Mutating a nanobody against an AMP-binding protein

A tyrosine on a target helix, with a methionine nearby and charged side chains around it, marks the spot where this nanobody places its CDR3. The target is an AMP-binding protein from an unclassified Paraburkholderia, possibly just one domain of it. All structures and binding effects here are computed, and would need confirming by experiment.

Target sequence: MSNLPWLSQYPAGVAADIDLEDYPSMAVMLEQAVARFGDRIAFHQFGVNLTYRELNEYSARLAAYFQKDLQLTPGDRIALMLPNSLQQPIAMFAALRAGLTVANVNPLYTSPELANLIKDSGARAIVVMEVSAATLQQALAHVAIEHVIVARVAEMQSFPKSILVDYVARKKKKLVPDWTIAGAITFRTAMTTRPAAEFTRPSW

Starting nanobody: QVQLVESGGALVQPGGSLRLSCAASGFTIRGQPARWYRQAPGKEREWVAGMSGDGSYASYEDSVKGRFTISRDDARNTVYLQMNSLKPEDTAVYYCNVGFRREYWGQGTQVTVSS

The two are predicted to dock like this:
């Protein structure tokens, strides 16, 4: 089995031996798993639960964003630099549903390594966890990418917990180096602006 | 009590303009994504426009892009939809939707575009 870290978080009874080169079968299997498990908790982070129903809903919304706001088409490349986070399974499922080719980025990449990946892969978009956004900012001094989505540490929390979690992560734990990326959109914005009904299942 | 109340719907001639308001009470819209939907008679509710919680990003359904503008006033706890160059096809009940994970709906306001 190729490196599929998101598979380790599936509940018992979901096949763990999916070949990544078989995107249409994987997308269908993930959709079936989501439909089967409904309101059960799929993922948990920082006191936030993400049910299978929510995973299905938000990945469809994010897929619609990829298709309609970013104008990505099947076969286009998207880079995901998302270590363990609630956003990772949402982004992966959204990319698969939109027919995109995913380039998983090692979260330990340096700025030059990330710049080379962006340059060589032809990725049109990158989704990066906020803890790595400063590394991306430095890479963008040397390469360009059409679209940047930043997954923020606290954005999966509801107000007002989101403010507290953000404060603790930035100020007390210092987990997020300062960053500024022009034109970047937050992951929460990308997955909440358009409804799931705007998603169009691609044909291959 | 949590509530969203839309207002500003009216009968207007083609080419005209309207501004819809969606006033929230019982919770703050600050930081919450906001959206407008519409439902024409005999049709399913369809999305029209959406705006991020900080107001920095807005997106529109293709048929209204360039004619409609979503906006927000967090101090007044209100979301707006400015509708310009109205067409008969825009005739519908317009609904406001606000929130992330917990989403609230208004009861709607009728817009009729007729000559």
């Amino acid at each position: 089995m190729s490196n599929l870290p998101w598979l380790s978080q599936y509940p018992a009874g979901v096949a763990a031996d999916i070949d990544l080169e078989d995107y249409p079968s994987m997308a269908v299997m993930l959709e079936q798993a989501v439909a089967r498990f409904g309101d059960r908790i799929a993922f948990h982070q920082f006191g936030v639960n993400l049910t299978y129903r929510e995973l299905n809903e938000y990945s469809a919304r994010l897929a619609a964003y990829f298709q309609k706001d970013l104008q990505l088409t099947p076969g286009d490349r998207i880079a995901l630099m998302l270590p363990n986070s609630l956003q990772q399974p949402i982004a992966m499922f959204a990319a698969l549903r939109a027919g995109l080719t995913v380039a998983n980025v090692n979260p330990l990449y340096t700025s030059p390594e990330l710049a080379n990946l962006i340059k060589d892969s032809g990725a049109r978009a990158i989704v990066v966890m906020e803890v790595s956004a400063a590394t991306l900012q430095q890479a963008l001094a040397h390469v360009a990418i059409e679209h940047v989505i930043v997954a923020r540490v606290a954005e999966m929390q509801s107000f007002p917990k989101s403010i507290l979690v953000d404060y603790v992560a930035r100020k007390k734990k210092k987990l997020v180096p300062d960053w500024t990326i022009a034109g970047a959109i937050t992951f929460r914005t990308a997955m909440t602006t358009r409804p799931a009904a705007e998603f169009t299942r691609p044909s291959w | 009590q949590v509530q969203l109340v839309e207002s500003g719907g009216a009968l207007v001639q083609p080419g005209g303009s309207l501004r819809l308001s969606c006033a929230a009470s019982g919770f703050t819209i600050r930081g919450q994504p906001a959206r407008w939907y519409r439902q024409a008679p005999g049709k399913e509710r369809e999305w029209v426009a959406g705006m991020s919680g900080d107001g920095s990003y807005a997106s529109y359904e293709d048929s209204v892009k360039g004619r409609f503008t979503i906006s927000r006033d967090d101090a007044r706890n209100t979301v707006y939809l400015q509708m310009n160059s109205l067409k008969p096809e825009d005739t519908a009940v317009y609904y406001c939707n606000v929130g992330f994970r917990r989403e609230y709906w208004g009861q709607g306001t009728q817009v009729t575009v007729s000559s």

Numbering runs sequentially along each chain, not by an antibody scheme. Each mutant is made from, and compared with, the baseline, meaning the best design so far.

1. R101F replaces a CDR3 arginine that forms a salt bridge with target Glu54 and hydrogen bonds to Tyr58 and the backbones of Asn49 and Met156. Introduced into this binder, it is a large predicted setback. The phenylalanine lies against target Met156, Gln157 and Ser158, but that packing apparently cannot replace the polar network.

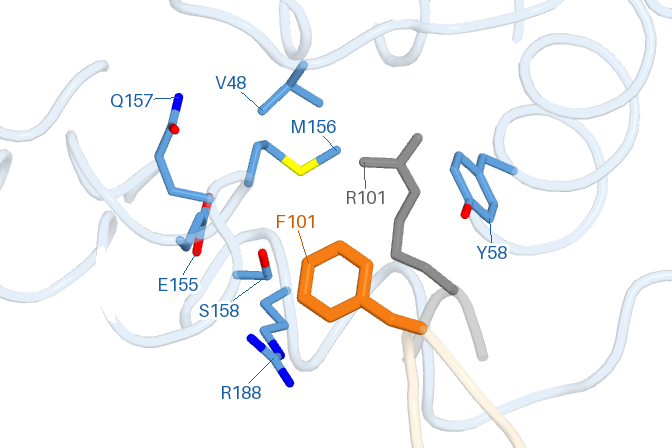
R101F near target Tyr58 and Met156, with the old side chain gray, the new one orange and target residues blue. Throughout, dashed lines are the polar contacts of just the one model drawn; the text follows the consensus of the predictions, so the two can differ.

2. T28Y and R101S change a CDR1 threonine resting on target Phe159 and that same arginine. Together they leave the modelled hold far looser. Tyr28 finds no lasting partner, and Ser101 only grazes target Tyr58. Losing the arginine again is a likely cause, though the two effects cannot be separated.

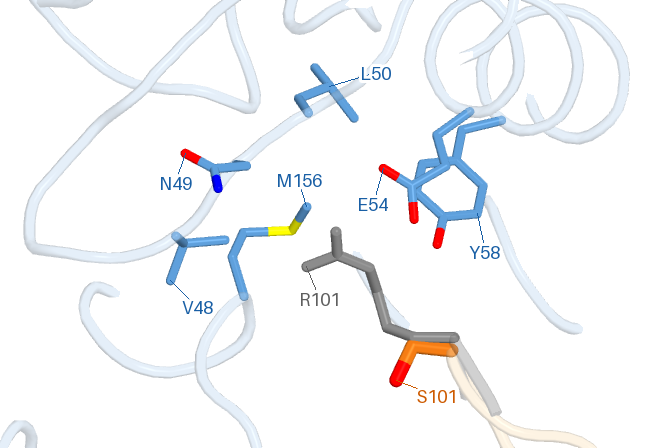
R101S with target Asn49, Glu54, Tyr58 and Met156.

3. G31Q and S52Y alter a CDR1 glycine whose backbone hydrogen bonds to target Arg188, and a CDR2 serine packed against target Thr189. The predicted outcome is a large loss of affinity. No reliable binding mode emerges. A tyrosine may be too big for the serine's place, but neither mutation is tested alone.

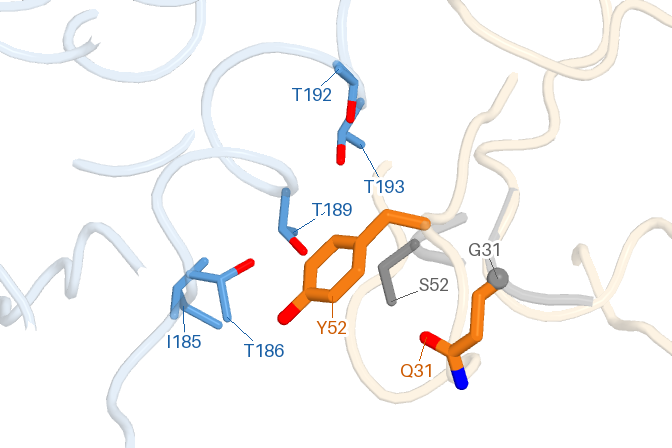
S52Y and G31Q, laid onto the baseline's pose, with target Ile185, Thr189 and Thr192.

4. S59H replaces a CDR2 serine that hydrogen bonds to target Asp69 and Arg194. The substitution sharply reduces computed affinity. The binder's placement becomes uncertain, perhaps because a rigid ring cannot fit where the small hydroxyl links the two charges.

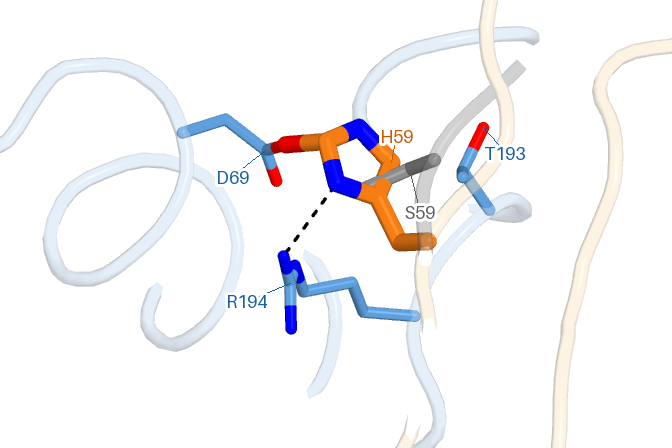
S59H with target Asp69, Thr193 and Arg194.

5. F100W enlarges a CDR3 ring that sits among target Tyr58, Met156, Arg188, Met191 and Thr192. In silico, it should raise affinity. Trp100 keeps all these partners and gains a backbone hydrogen bond to Tyr58, while binder Arg101 loses its own. The broader indole probably fills this largely hydrophobic pocket better. F100W enters the baseline.

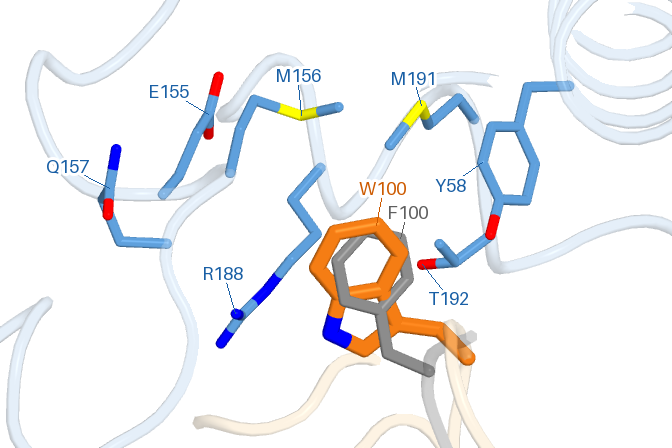
F100W among target Tyr58, Met156, Arg188, Met191 and Thr192.

6. S59W returns to the serine linking target Asp69 and Arg194. Introduced here, it is a major setback for predicted binding. As with histidine, the complex has no convincing arrangement, which suggests that this position accommodates rings poorly.

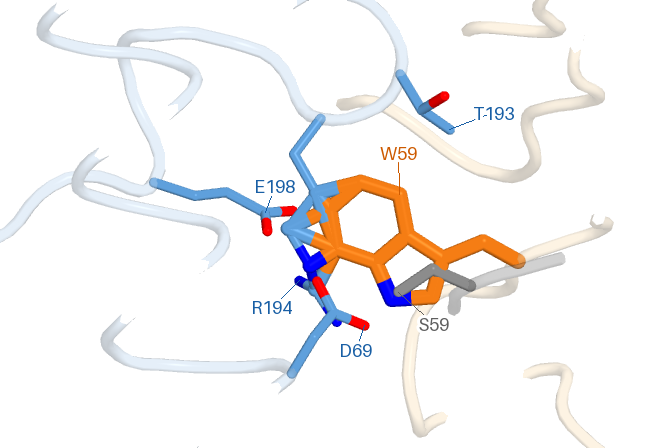
S59W with target Asp69, Thr193, Arg194 and Glu198.

7. Y57F removes the hydroxyl from a CDR2 tyrosine that hydrogen bonds to target Asp69 and packs against Tyr65, Ile185, Thr189 and Thr193. It leaves the predicted hold about as it was. Phe57 keeps that packing and still touches Asp69, so the ring seems to matter more than the hydrogen bond. The baseline retains tyrosine.

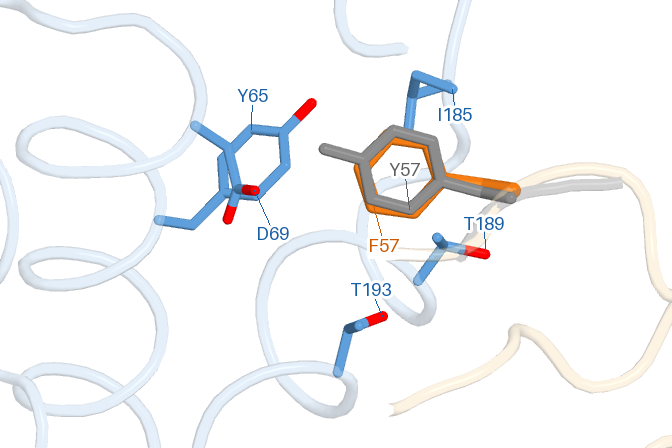
Y57F with target Tyr65, Asp69, Ile185, Thr189 and Thr193.

8. P33Y replaces a CDR1 proline lying on target Thr192. The prediction is a steep loss of affinity. Yet Tyr33 packs against target Arg188, Thr189 and Thr192, and hydrogen bonds to both the side chain and backbone of Thr189. These contacts do not explain the loss; the proline may be needed to shape the loop.

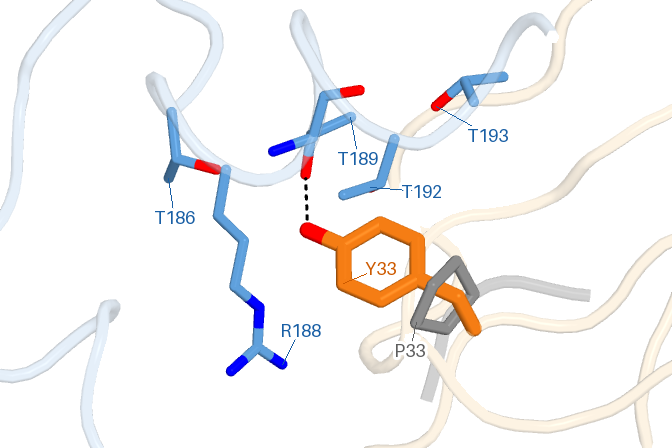
P33Y with target Arg188, Thr189 and Thr192.

9. G31E adds an acidic side chain to the glycine whose backbone binds target Arg188. The substitution enhances predicted affinity. Glu31 preserves that bond and packs against target Phe159. The added contact may help, as may a negative charge near the arginine, although no salt bridge appears. G31E is carried forward.

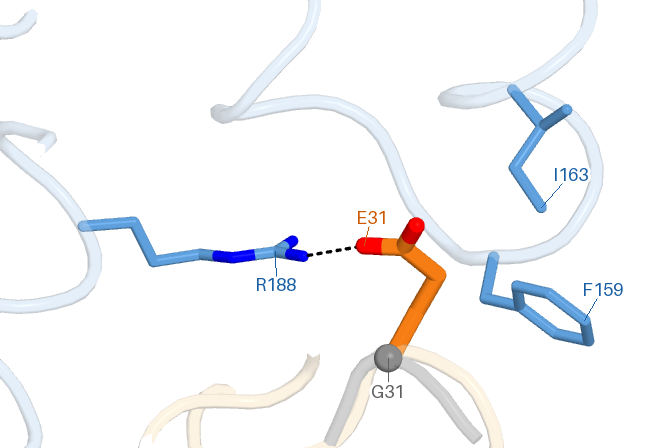
G31E with target Phe159, Ile163 and Arg188.

10. E31G and Q32F remove that glutamate, with its Phe159 contact, and replace a neighboring glutamine that just brushes target Phe159. In silico, the pair should lower affinity greatly. Gly31 still binds target Arg188, but Phe32 scarcely reaches that residue, and binder Thr28 leaves Phe159. Undoing G31E presumably accounts for some of the loss, and the ring may add to it.

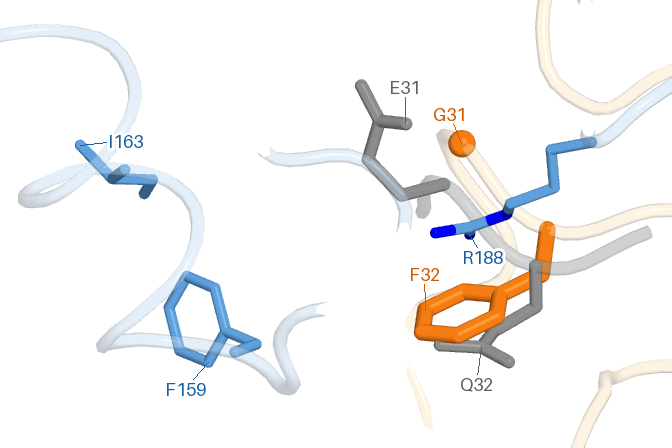
E31G and Q32F with target Phe159, Ile163 and Arg188.

11. S59N and E103I change the serine bonded to target Asp69 and Arg194, and a CDR3 glutamate salt-bridged to target Arg61. Together they are a severe setback for modelled binding. The binder shifts, its Tyr37 leaving target Pro195 and its Tyr57 leaving Thr193. Asn59 bonds to target Asp69 and Thr193 but not Arg194, and Ile103 hardly meets Arg61. Either lost polar link could be responsible.

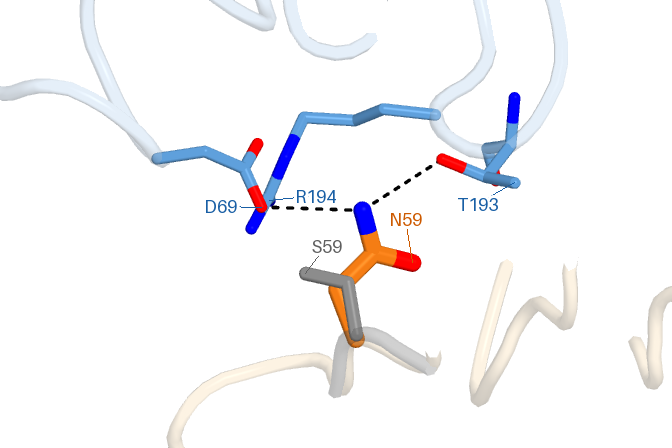
S59N with target Asp69, Thr193 and Arg194.

12. T28L puts leucine in place of the threonine on target Phe159. It leaves the computed hold essentially unchanged, and is not kept. Leu28 makes no persistent contact, so the threonine's packing appears dispensable.

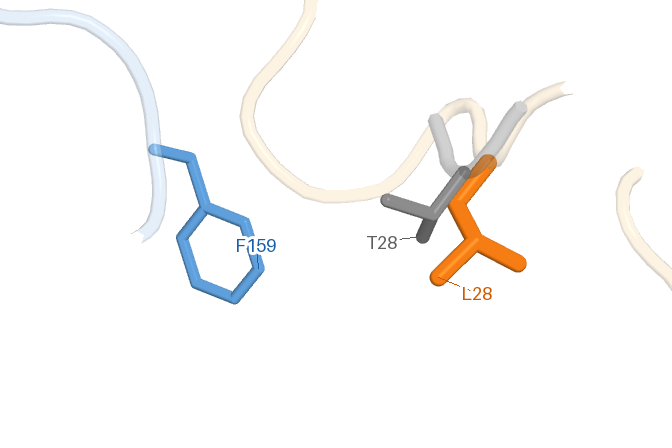
T28L beside target Phe159.

13. S59R puts a long, positive side chain in place of the serine between target Asp69 and Arg194. The predicted outcome is no real change in affinity. Arg59 forms a salt bridge with Asp69 and packs on target Thr193, but sits near the like charge of Arg194, so gain and cost may cancel. Its flexibility probably lets it fit where rings do not. The baseline keeps serine.

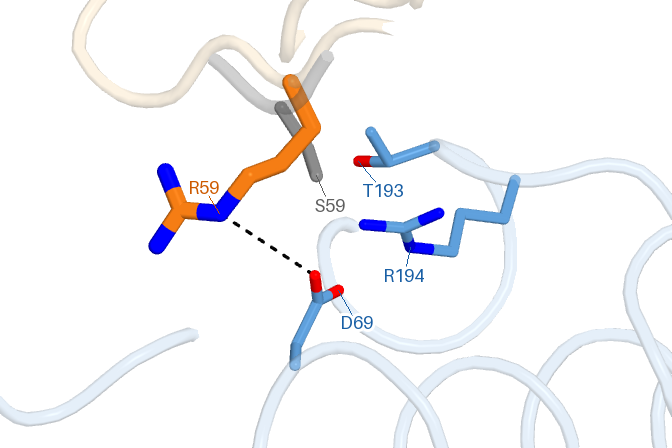
S59R with target Asp69, Thr193 and Arg194.

14. R30S and Q32E alter a CDR1 arginine packed on target Phe159 and the glutamine that lightly touches it. The double substitution enhances computed affinity. Neither new residue holds a contact, so the contacts offer no explanation. A more negative CDR1 may suit the neighborhood of target Arg188, but neither mutation can be credited alone. Both join the baseline.

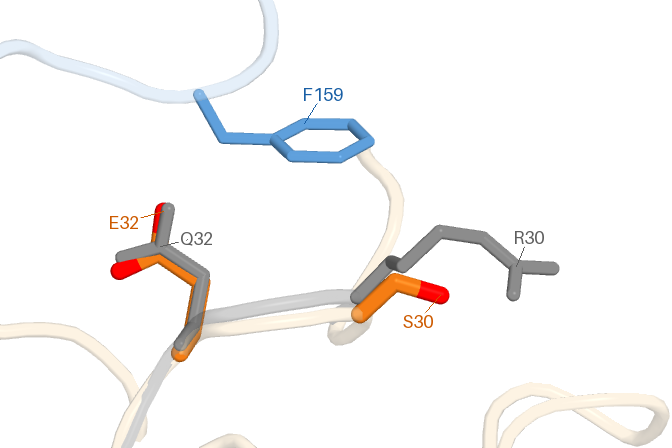
R30S and Q32E beside target Phe159.

15. G50S and Y57Q change a CDR2 glycine skimming target Thr193 and the tyrosine spread across target Tyr65, Ile185, Thr189 and Thr193. In silico, they should lower affinity. Ser50 gains a hydrogen bond to the Thr193 backbone. Gln57 bonds to Tyr65 and still meets Ile185 and Thr189, but loses Asp69 and Thr193, while binder Ser59 lets go of target Arg194. Given the tolerance of Y57F, the missing ring is a plausible cause, though Ser50 may contribute.

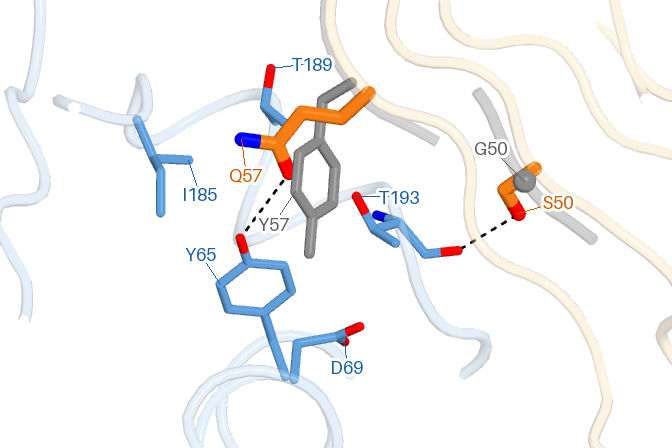
Y57Q and G50S with target Tyr65, Asp69, Ile185, Thr189 and Thr193.

16. S52P replaces the serine against target Thr189. Introduced into the baseline, it is a large predicted setback. Pro52 still packs there, but the binder's framework Trp47 loses its hydrogen bond to the backbone of target Thr193. Proline may distort CDR2 and disturb how the adjoining framework sits.

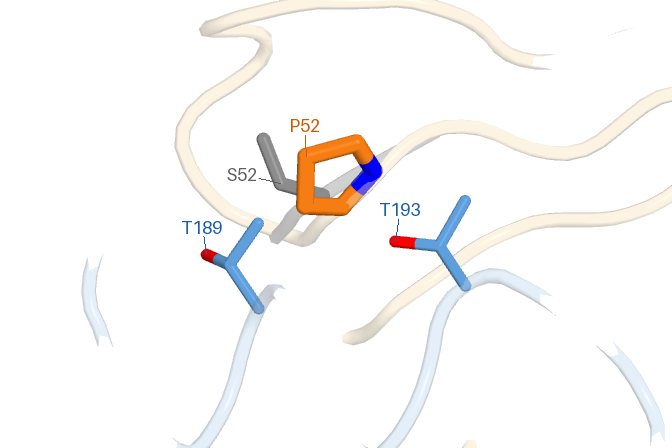
S52P with target Thr189 and Thr193.

17. S30G and R35N change a CDR1 serine with no regular partner, and an arginine that bonds to the backbone of target Thr192 despite lying near target Arg61. They leave the predicted hold much looser. Gly30 remains out of contact, and Asn35 only grazes target Thr193. Binder Trp47 loses its hydrogen bond, and Ser59 trades its bonds to target Asp69 and Arg194 for one to the Thr193 backbone. Shortening the arginine is the likelier cause, although glycine could also loosen the loop.

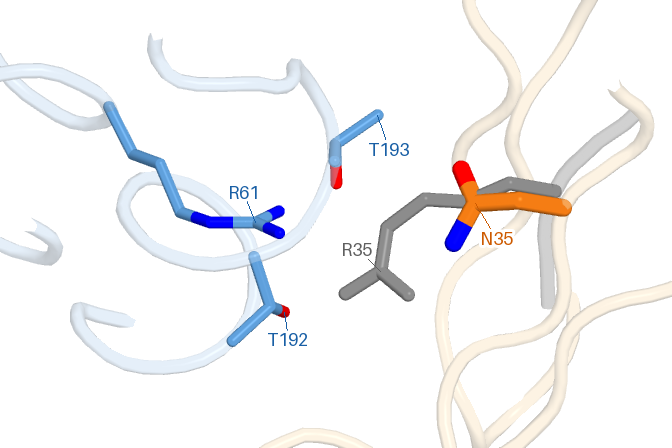
R35N with target Arg61, Thr192 and Thr193.

18. S59D brings a negative charge to the serine's place between target Asp69 and Arg194. The prediction is a loss of affinity. The binder adopts a different pose, with Asp59 packed against and hydrogen bonded to target His142. Repulsion from Asp69 may disfavor the original arrangement.

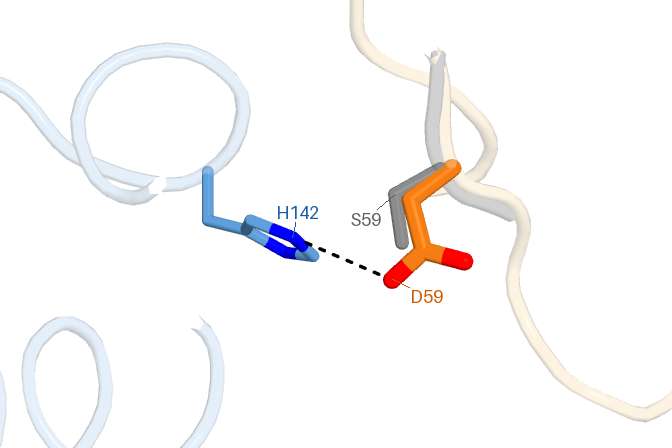
S59D with target His142, the baseline binder laid onto the mutant's pose.

The best design overall is mutant 14, carrying R30S, G31E, Q32E and F100W. It is predicted to bind far better than the starting nanobody, with a confidently modelled interface.

Final nanobody: QVQLVESGGALVQPGGSLRLSCAASGFTISEEPARWYRQAPGKEREWVAGMSGDGSYASYEDSVKGRFTISRDDARNTVYLQMNSLKPEDTAVYYCNVGWRREYWGQGTQVTVSS

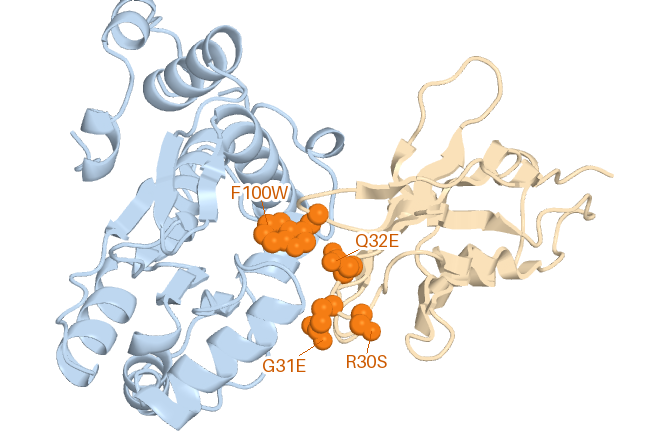
The whole final complex, with the target pale blue, the binder pale orange and side chains that differ from the start as orange spheres.

For this target, the predictions favor two aromatic anchors on the binder: tryptophan at 100, in the pocket around target Tyr58, Met156 and Met191, and tyrosine or phenylalanine at 57, against target Tyr65 and Ile185. They favor keeping the long polar side chains, with binder Arg101 paired to target Glu54 and, on less direct evidence, Glu103 to target Arg61 and Arg35 to the target Thr192 backbone. Framework Trp47 and Tyr37, never mutated, cover the target loop around Pro195.

The predictions also favor proline at binder position 33, serine at 52, and serine or arginine at 59. CDR1 does best when acidic, with Glu31 bound through its backbone to target Arg188, while contact with target Phe159 seems optional. The changes to avoid are rings or aspartate at 59, tyrosine at 33, proline at 52, and loss of Arg101.